Mutating an antibody Fv against a phage gp6-like head-tail connector protein

The target, a phage gp6-like head-tail connector protein: MTAPVSLTEAKLFLRVEHEAEDGLIQTLIDAARARVEGEVGLCLTSTSPAPLRLAVMMLVMRAYERGDGEMSAAPVEGWIAPYRVVRL

The starting Fv: VH: EVQLVQSGAEVKKPGSSVKVSCKASGGSIIRYLISWVRQAPGQGLEWMGVIFRLLRIENYAQKFQGRVTITADESTSTAYMELSSLRSEDTAVYYCARSIISPFSLLSAAYWGQGTLVTVSS VL: NFMLTQPHSVSESPGKTVTISCTRSSGSIGINGVQWYQQRPGSAPTTVIYDNDKRFSGVPDRFSGSIDSSSNSASLTISGLKTEDEADYYCQSTDLKGFDVVFGGGTKLTVL

Folding the sequences together gives this model.
Amino acid sequence: MTAPVSLTEAKLFLRVEHEAEDGLIQTLIDAARARVEGEVGLCLTSTSPAPLRLAVMMLVMRAYERGDGEMSAAPVEGWIAPYRVVRL
Amino acid sequence: EVQLVQSGAEVKKPGSSVKVSCKASGGSIIRYLISWVRQAPGQGLEWMGVIFRLLRIENYAQKFQGRVTITADESTSTAYMELSSLRSEDTAVYYCARSIISPFSLLSAAYWGQGTLVTVSS
Amino acid sequence: NFMLTQPHSVSESPGKTVTISCTRSSGSIGINGVQWYQQRPGSAPTTVIYDNDKRFSGVPDRFSGSIDSSSNSASLTISGLKTEDEADYYCQSTDLKGFDVVFGGGTKLTVL
Repeated sequence: MTAPVSLTEAKLFLRVEHEAEDGLIQTLIDAARARVEGEVGLCLTSTSPAPLRLAVMMLVMRAYERGDGEMSAAPVEGWIAPYRVVRL
Repeated sequence: EVQLVQSGAEVKKPGSSVKVSCKASGGSIIRYLISWVRQAPGQGLEWMGVIFRLLRIENYAQKFQGRVTITADESTSTAYMELSSLRSEDTAVYYCARSIISPFSLLSAAYWGQGTLVTVSS
Repeated sequence: NFMLTQPHSVSESPGKTVTISCTRSSGSIGINGVQWYQQRPGSAPTTVIYDNDKRFSGVPDRFSGSIDSSSNSASLTISGLKTEDEADYYCQSTDLKGFDVVFGGGTKLTVL
């Protein structure tokens, strides 16, 4: 099973060179993945479309920099919308 | 401050290939989107493609699909653009550019290389 | 896919204000960010505006960007024109589905 964004990838993107925040960053990854999956209606993997994988990464970065863990998809809506699955 | 230093000008014959390098002075290249943009003499800017090595993303403009390959070497902090099957209309200045990291700006160009003139003539 | 349309040229006197437009043919402008680049003759482009209206580091506050949703356009406004502002200006946006980058055709600004 492959995640759309790994802990290693997120830490490199955030420029976090220590392990003290690994639990926090992993929690943010899991939350961002769940949020994008909920918005798009698809499960995400490491082979998902690039805009969706970037959306997960951007939500992690935003939540990490703000320090509040907030996971609104609004900042990445333009990335998600083309892939959104409509269910009837 | 980030500097992107590109390889020197080249003169090429039709049908050959060119590989332009782009070295980032700030070290890491893998955590940024690196785009390649060209400009023919007297013409506007034309996007060719992008690499984001960290997430294994490579996307090319439809016009160049099949002729362009963009790569990055982590150990030397250098990105490369290779254009094959050169034609006279490929004569242009080729730029690399690095994105700003923000929600809307990942596909923008924040910092530009100095440009590399590639002349294709017989 | 979409196109970004800019006027081919604009001109104005030093000290005055100029606005350069950038109209998107399909899809809403500004949702994915509009960037503006300046290119002086013989030089590489430099970034002026990113994310619709944010000035890049070192850009004077007389440069501003805006979005008009009703006309599906972006604008670069330069007040207090200086002769050093004479350059080509390009807008840029993205097609999110294709992960595709589109530049406008460019606008030549002449300051006379």

Each chain is numbered sequentially. Binder residues are marked VH or VL, and unmarked residues belong to the target. All structures and outcomes here are computed predictions, plausible but untested by experiment.

The site is mostly helical. At the start, CDR-H1 meets F13 and R15, while CDR-H2 spans E9, L12, F13 and the helix bearing A50, R53, L54 and M57. CDR-H3 reaches from F13 to W79, and CDR-L3 lies around P51, W79 and P82. Each variant is built on the best design so far, called the reference.

Is VH L55E a gain or a loss for predicted binding? Seemingly a large loss. The leucine rests against E9, L54 and M57, with a backbone hydrogen bond to R53. The variant cannot be placed reliably on the target, but a carboxylate would probably be unwelcome between two hydrophobic side chains and the acidic E9.

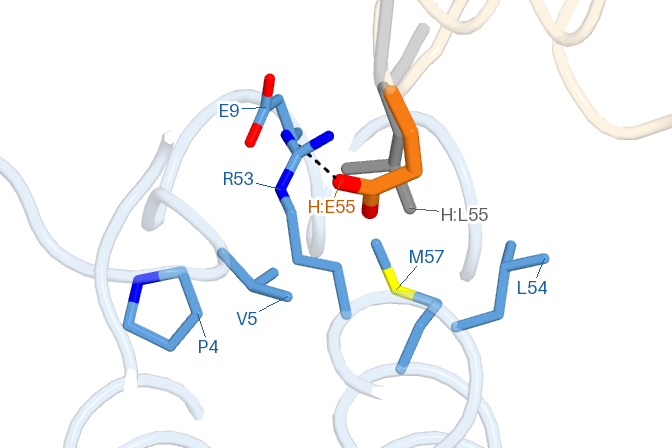
VH L55E near E9, R53, L54 and M57, with the old side chain gray, the new one orange and target residues blue. The close-ups each come from a single predicted structure, whose polar contacts are dashed; some don't hold up in repeat predictions, and the text doesn't count them.

Where does VH I101L/P103T stand relative to the reference? Ahead in predicted binding, so both mutations are kept. VH L101 holds on to F13 but gives up M61, and VH T103 only grazes W79, whereas the proline touched P75 and hydrogen-bonded to W79. That backbone bond passes to VH F104, and VH L106 gains P51. Removing the proline may let the loop settle differently, though neither mutation can be credited alone.

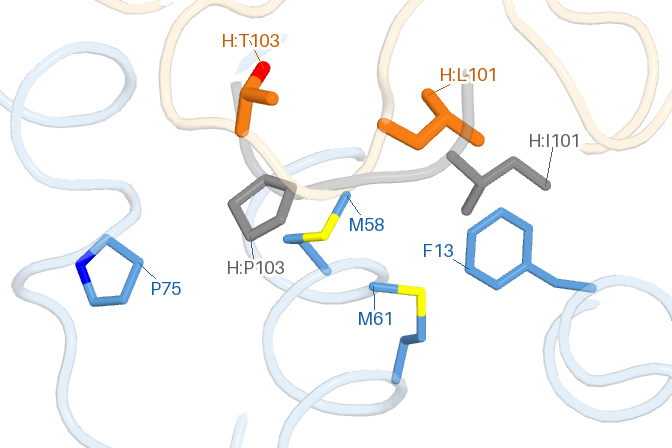
VH I101L/P103T with F13, M58, M61 and P75.

Could you tell me whether VL L96I improves affinity? Yes, predicted affinity improves, and this becomes the reference. The leucine touched W79 and made a backbone hydrogen bond to Y83. Isoleucine loses that bond but nestles among P51, W79 and P82, while VL K97 gains P82 and Y83. Branching closer to the backbone apparently suits this cluster of rings.

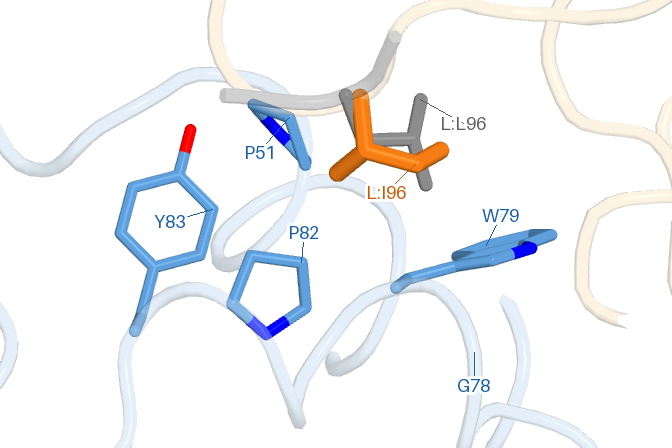
VL L96I with P51, W79, P82 and Y83.

Is VH R31E/VL K97L a poorer binder than the reference? Yes, it is predicted to be far poorer. VH R31 lay against F13 and R15 and hydrogen-bonded to the F13 backbone, whereas glutamate merely brushes L12 and F13. VL L97 trades P82 and Y83 for G78, and VH L55 and VH L106 also lose contacts. Either mutation could be responsible.

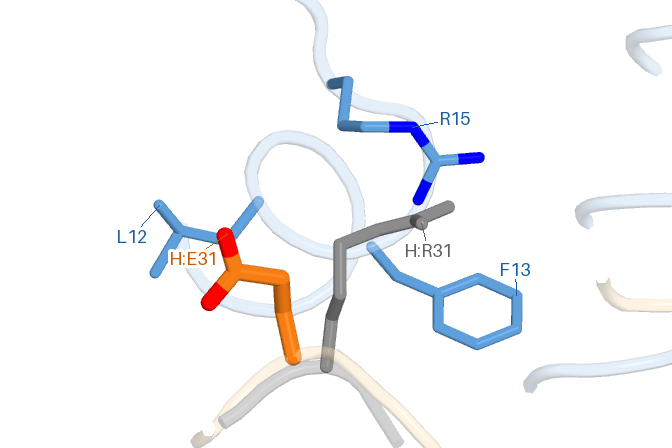
VH R31E with L12, F13 and R15.

Would you call VH S102M/F104E a gain or a loss? A predicted gain, and both are carried forward. The serine hardly reached M58, but methionine extends to M61 and R62. VH E104 keeps the backbone bond to W79 and adds P75, while VH I57 picks up R53. A long, flexible nonpolar side chain plausibly suits M61 and the hydrocarbon stem of R62, although the glutamate may contribute too.

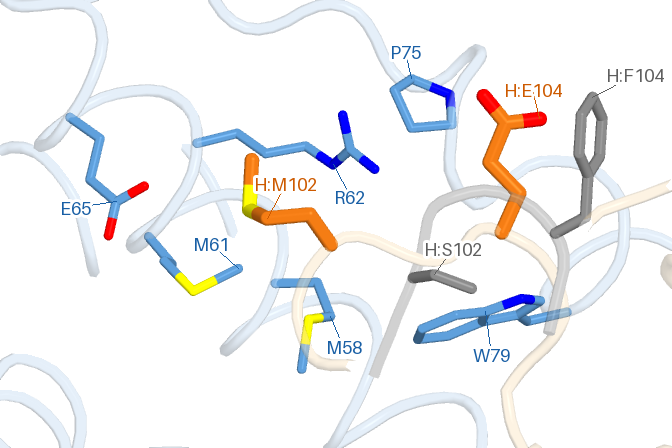
VH S102M/F104E with M61, R62, P75 and W79.

Where would you place VH S105M/L106I against the reference? Far behind, by prediction. VH M105 skims W79 just as the serine did. VH L106 fitted against P51, L54 and W79, but isoleucine retains only a faint touch on W79. VH M102 also loses M61 and R62, and VH I57 loses R53, suggesting that the added bulk or altered branching displaces the loop.

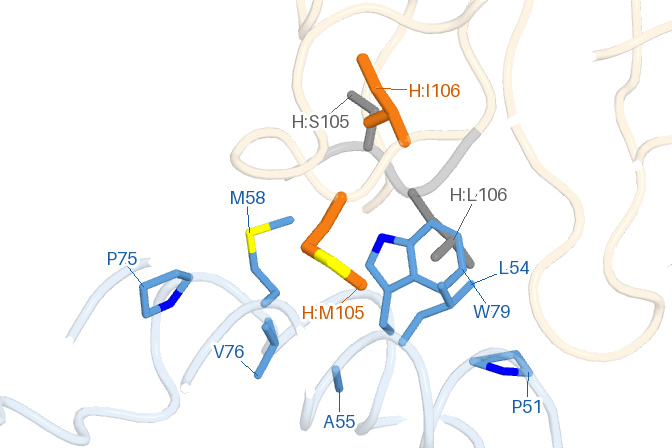
VH S105M/L106I with P51, L54, M58 and W79.

Does VH M102E/VL V34A improve affinity? No, modelled affinity drops. Glutamate gives up the methionine's hold on M61 and R62 for glancing contact with M58 and R62, forming no salt bridge. VL position 34 has no stable target contact with either side chain, though it could act indirectly. Elsewhere, VL N32 loses a hydrogen bond to the G78 backbone and VH L106 loses L54.

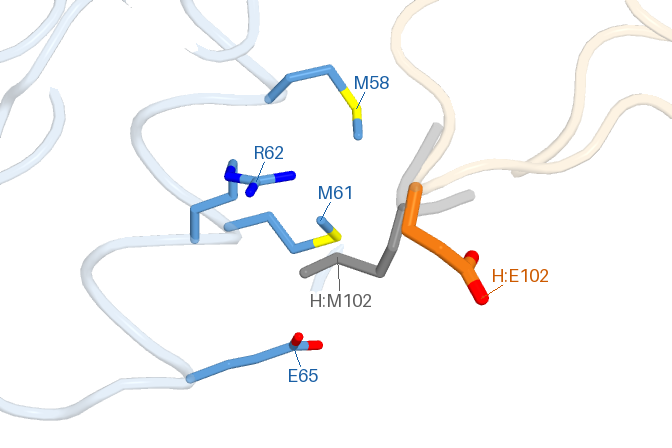
VH M102E with M58, M61, R62 and E65.

Does VH F52V/T103Y make a poorer binder? Yes, it is expected to be much poorer. VH F52 bridged F13 and L54, while VH T103 only grazed R62 and W79. With no dependable pose for the variant, the explanation is a guess: valine may leave a hollow, or tyrosine may crowd the interface.

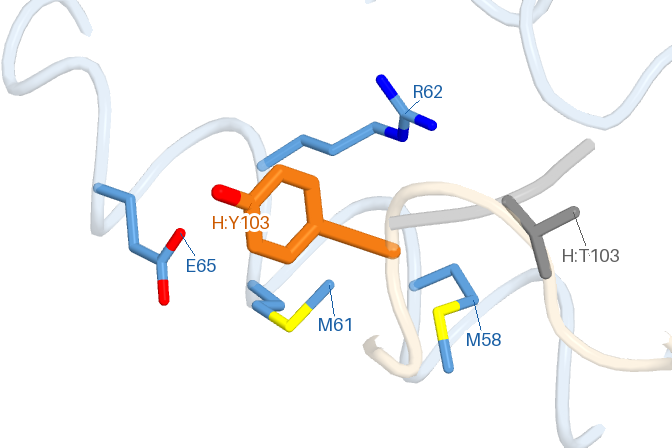
VH T103Y laid onto the reference's pose, with M58, M61, R62 and E65.

In your view, is VL K97I a gain or a loss? Seemingly neither; the prediction is a wash, and the lysine stays. Both side chains lie against P82 and Y83, so this contact probably depends on the lysine's hydrocarbon portion more than on its charge.

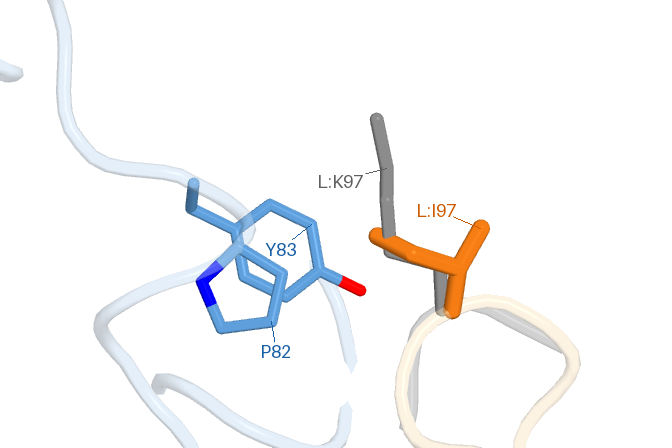
VL K97I with P82 and Y83.

Where does VH R31E on its own stand? Far behind the reference in predicted binding. Arginine sits near the like-charged R15, and glutamate does form a salt bridge there. However, it forfeits the hydrogen bond to the F13 backbone and the packing against F13 and R15, which appear to be worth more than the charge pair. VH L55 gains L54, while VH I57 loses R53. This mutation could by itself account for the result of VH R31E/VL K97L.

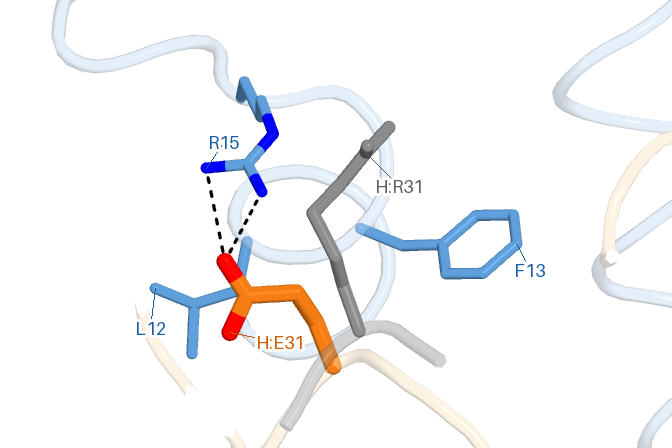
VH R31E with L12, F13 and R15.

Would you tell me whether VH S28N/R31S improves affinity? No, computed affinity falls sharply. VH position 28 makes no lasting contact before or after. VH S31 hydrogen-bonds to R15 but, like glutamate, loses the arginine's packing and its bond to F13, and VH I57 again leaves R53. Removing the arginine is the likelier cause.

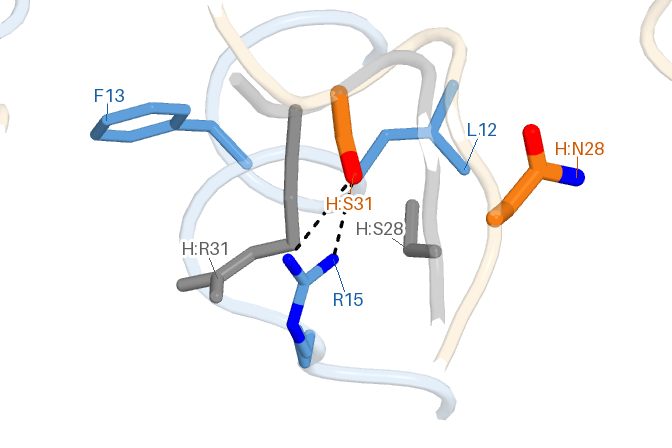
VH S28N/R31S with L12, F13 and R15.

Is VH R31W/L54V a poorer binder than the reference? Yes, it is predicted to be poorer. Tryptophan still covers F13 and R15 and hydrogen-bonds to the backbone of L12 instead of F13, while valine keeps E9, L12 and F13. VH I30 and VH L55 gain contacts, but VH I57 loses R53 and VL N32 loses its bond to G78. The preserved packing may be why this loss is milder than those with glutamate or serine, though the contacts do not clearly explain the remaining deficit.

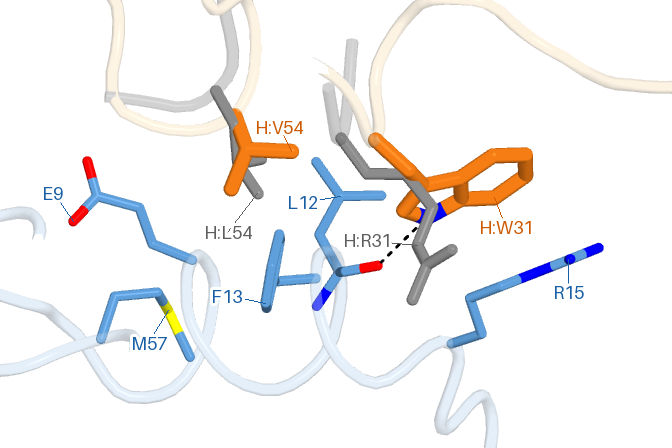
VH R31W/L54V with E9, L12, F13 and R15.

Is VH I57E/E104N a gain or a loss? A large predicted loss. VH E57 keeps A50 and forms a salt bridge with R53 but leaves L54. VH N104 hydrogen-bonds to the backbones of P75, G78 and W79, and other VH residues gain contacts with M58 and W79. Against this, VH R56 loses its salt bridge to E9, and VH L106 loses P51 and L54. The new polar bonds seemingly cannot repay the disruption around L54 and E9.

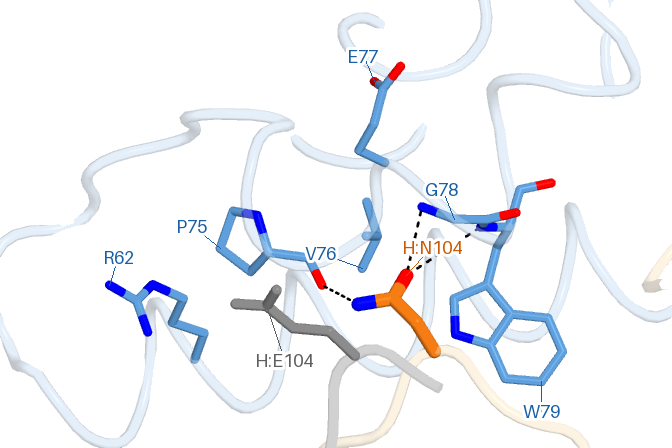
VH E104N with P75, V76, G78 and W79.

How does VH M102E/VL K97P compare with the reference? It falls far behind in modelled binding. Glutamate touches M61 but loses R62 and comes near E65, where repulsion is likely. Proline keeps Y83, loses P82 and may constrain CDR-L3. VH I57 also loses R53, and the blame cannot be divided between the mutations.

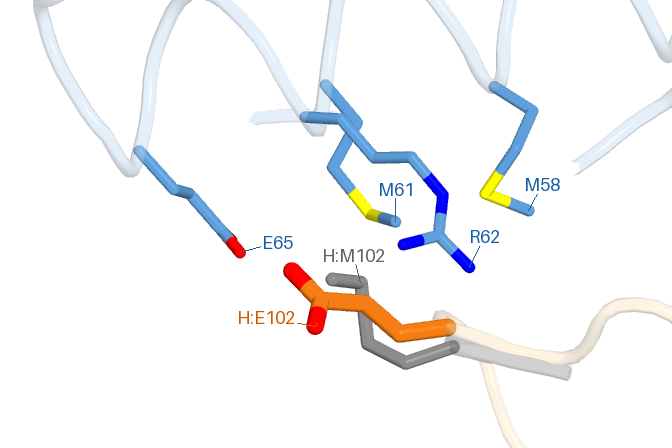
VH M102E with M58, M61, R62 and E65.

Can VH E104F/VL F99K improve affinity? No, predicted affinity drops steeply. VH F104 keeps the backbone bond to W79 but loses P75. VL F99 covered A50, P51 and L54, whereas lysine finds no stable contact; VL K97 also loses Y83, and VH I57 loses R53. Since earlier references carried VH F104, the stronger suspect is the exchange of an aromatic ring for a charge at VL 99.

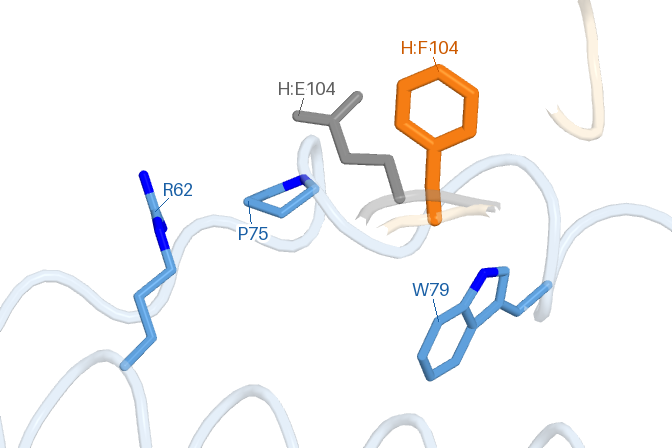
VH E104F with R62, P75 and W79.

The best design carries VH I101L/S102M/P103T/F104E and VL L96I. It is predicted to bind far better than the start, with a confidently modelled interface.

Its sequence: VH: EVQLVQSGAEVKKPGSSVKVSCKASGGSIIRYLISWVRQAPGQGLEWMGVIFRLLRIENYAQKFQGRVTITADESTSTAYMELSSLRSEDTAVYYCARSILMTESLLSAAYWGQGTLVTVSS VL: NFMLTQPHSVSESPGKTVTISCTRSSGSIGINGVQWYQQRPGSAPTTVIYDNDKRFSGVPDRFSGSIDSSSNSASLTISGLKTEDEADYYCQSTDIKGFDVVFGGGTKLTVL

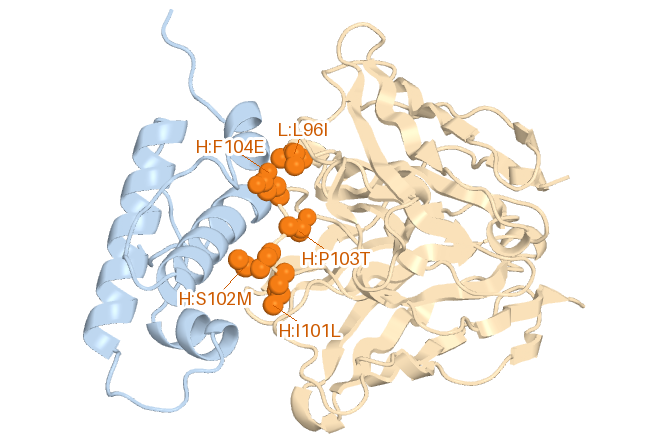
The whole final complex, with the target pale blue, the binder pale orange and side chains that differ from the start as orange spheres.

The predictions favor broad hydrophobic coverage of F13, P51, L54 and W79. That means aromatic rings at VH 52 and VL 99 and aliphatic side chains at VH 54, 55, 57, 101 and 106, although most of these positions were changed only in pairs. Shape matters too, as isoleucine outperforms leucine at VL 96.

Around this core, they favor arginine at VH 31 for its packing and its bond to the F13 backbone, methionine at VH 102 reaching M61 and R62, and a CDR-H3 backbone that hydrogen-bonds to W79. Lysine and isoleucine serve equally at VL 97 against P82 and Y83. The changes to avoid are charges in place of the hydrophobic residues at VH 55, 57 and 102 or VL 99, and any salt bridge bought at the cost of close packing.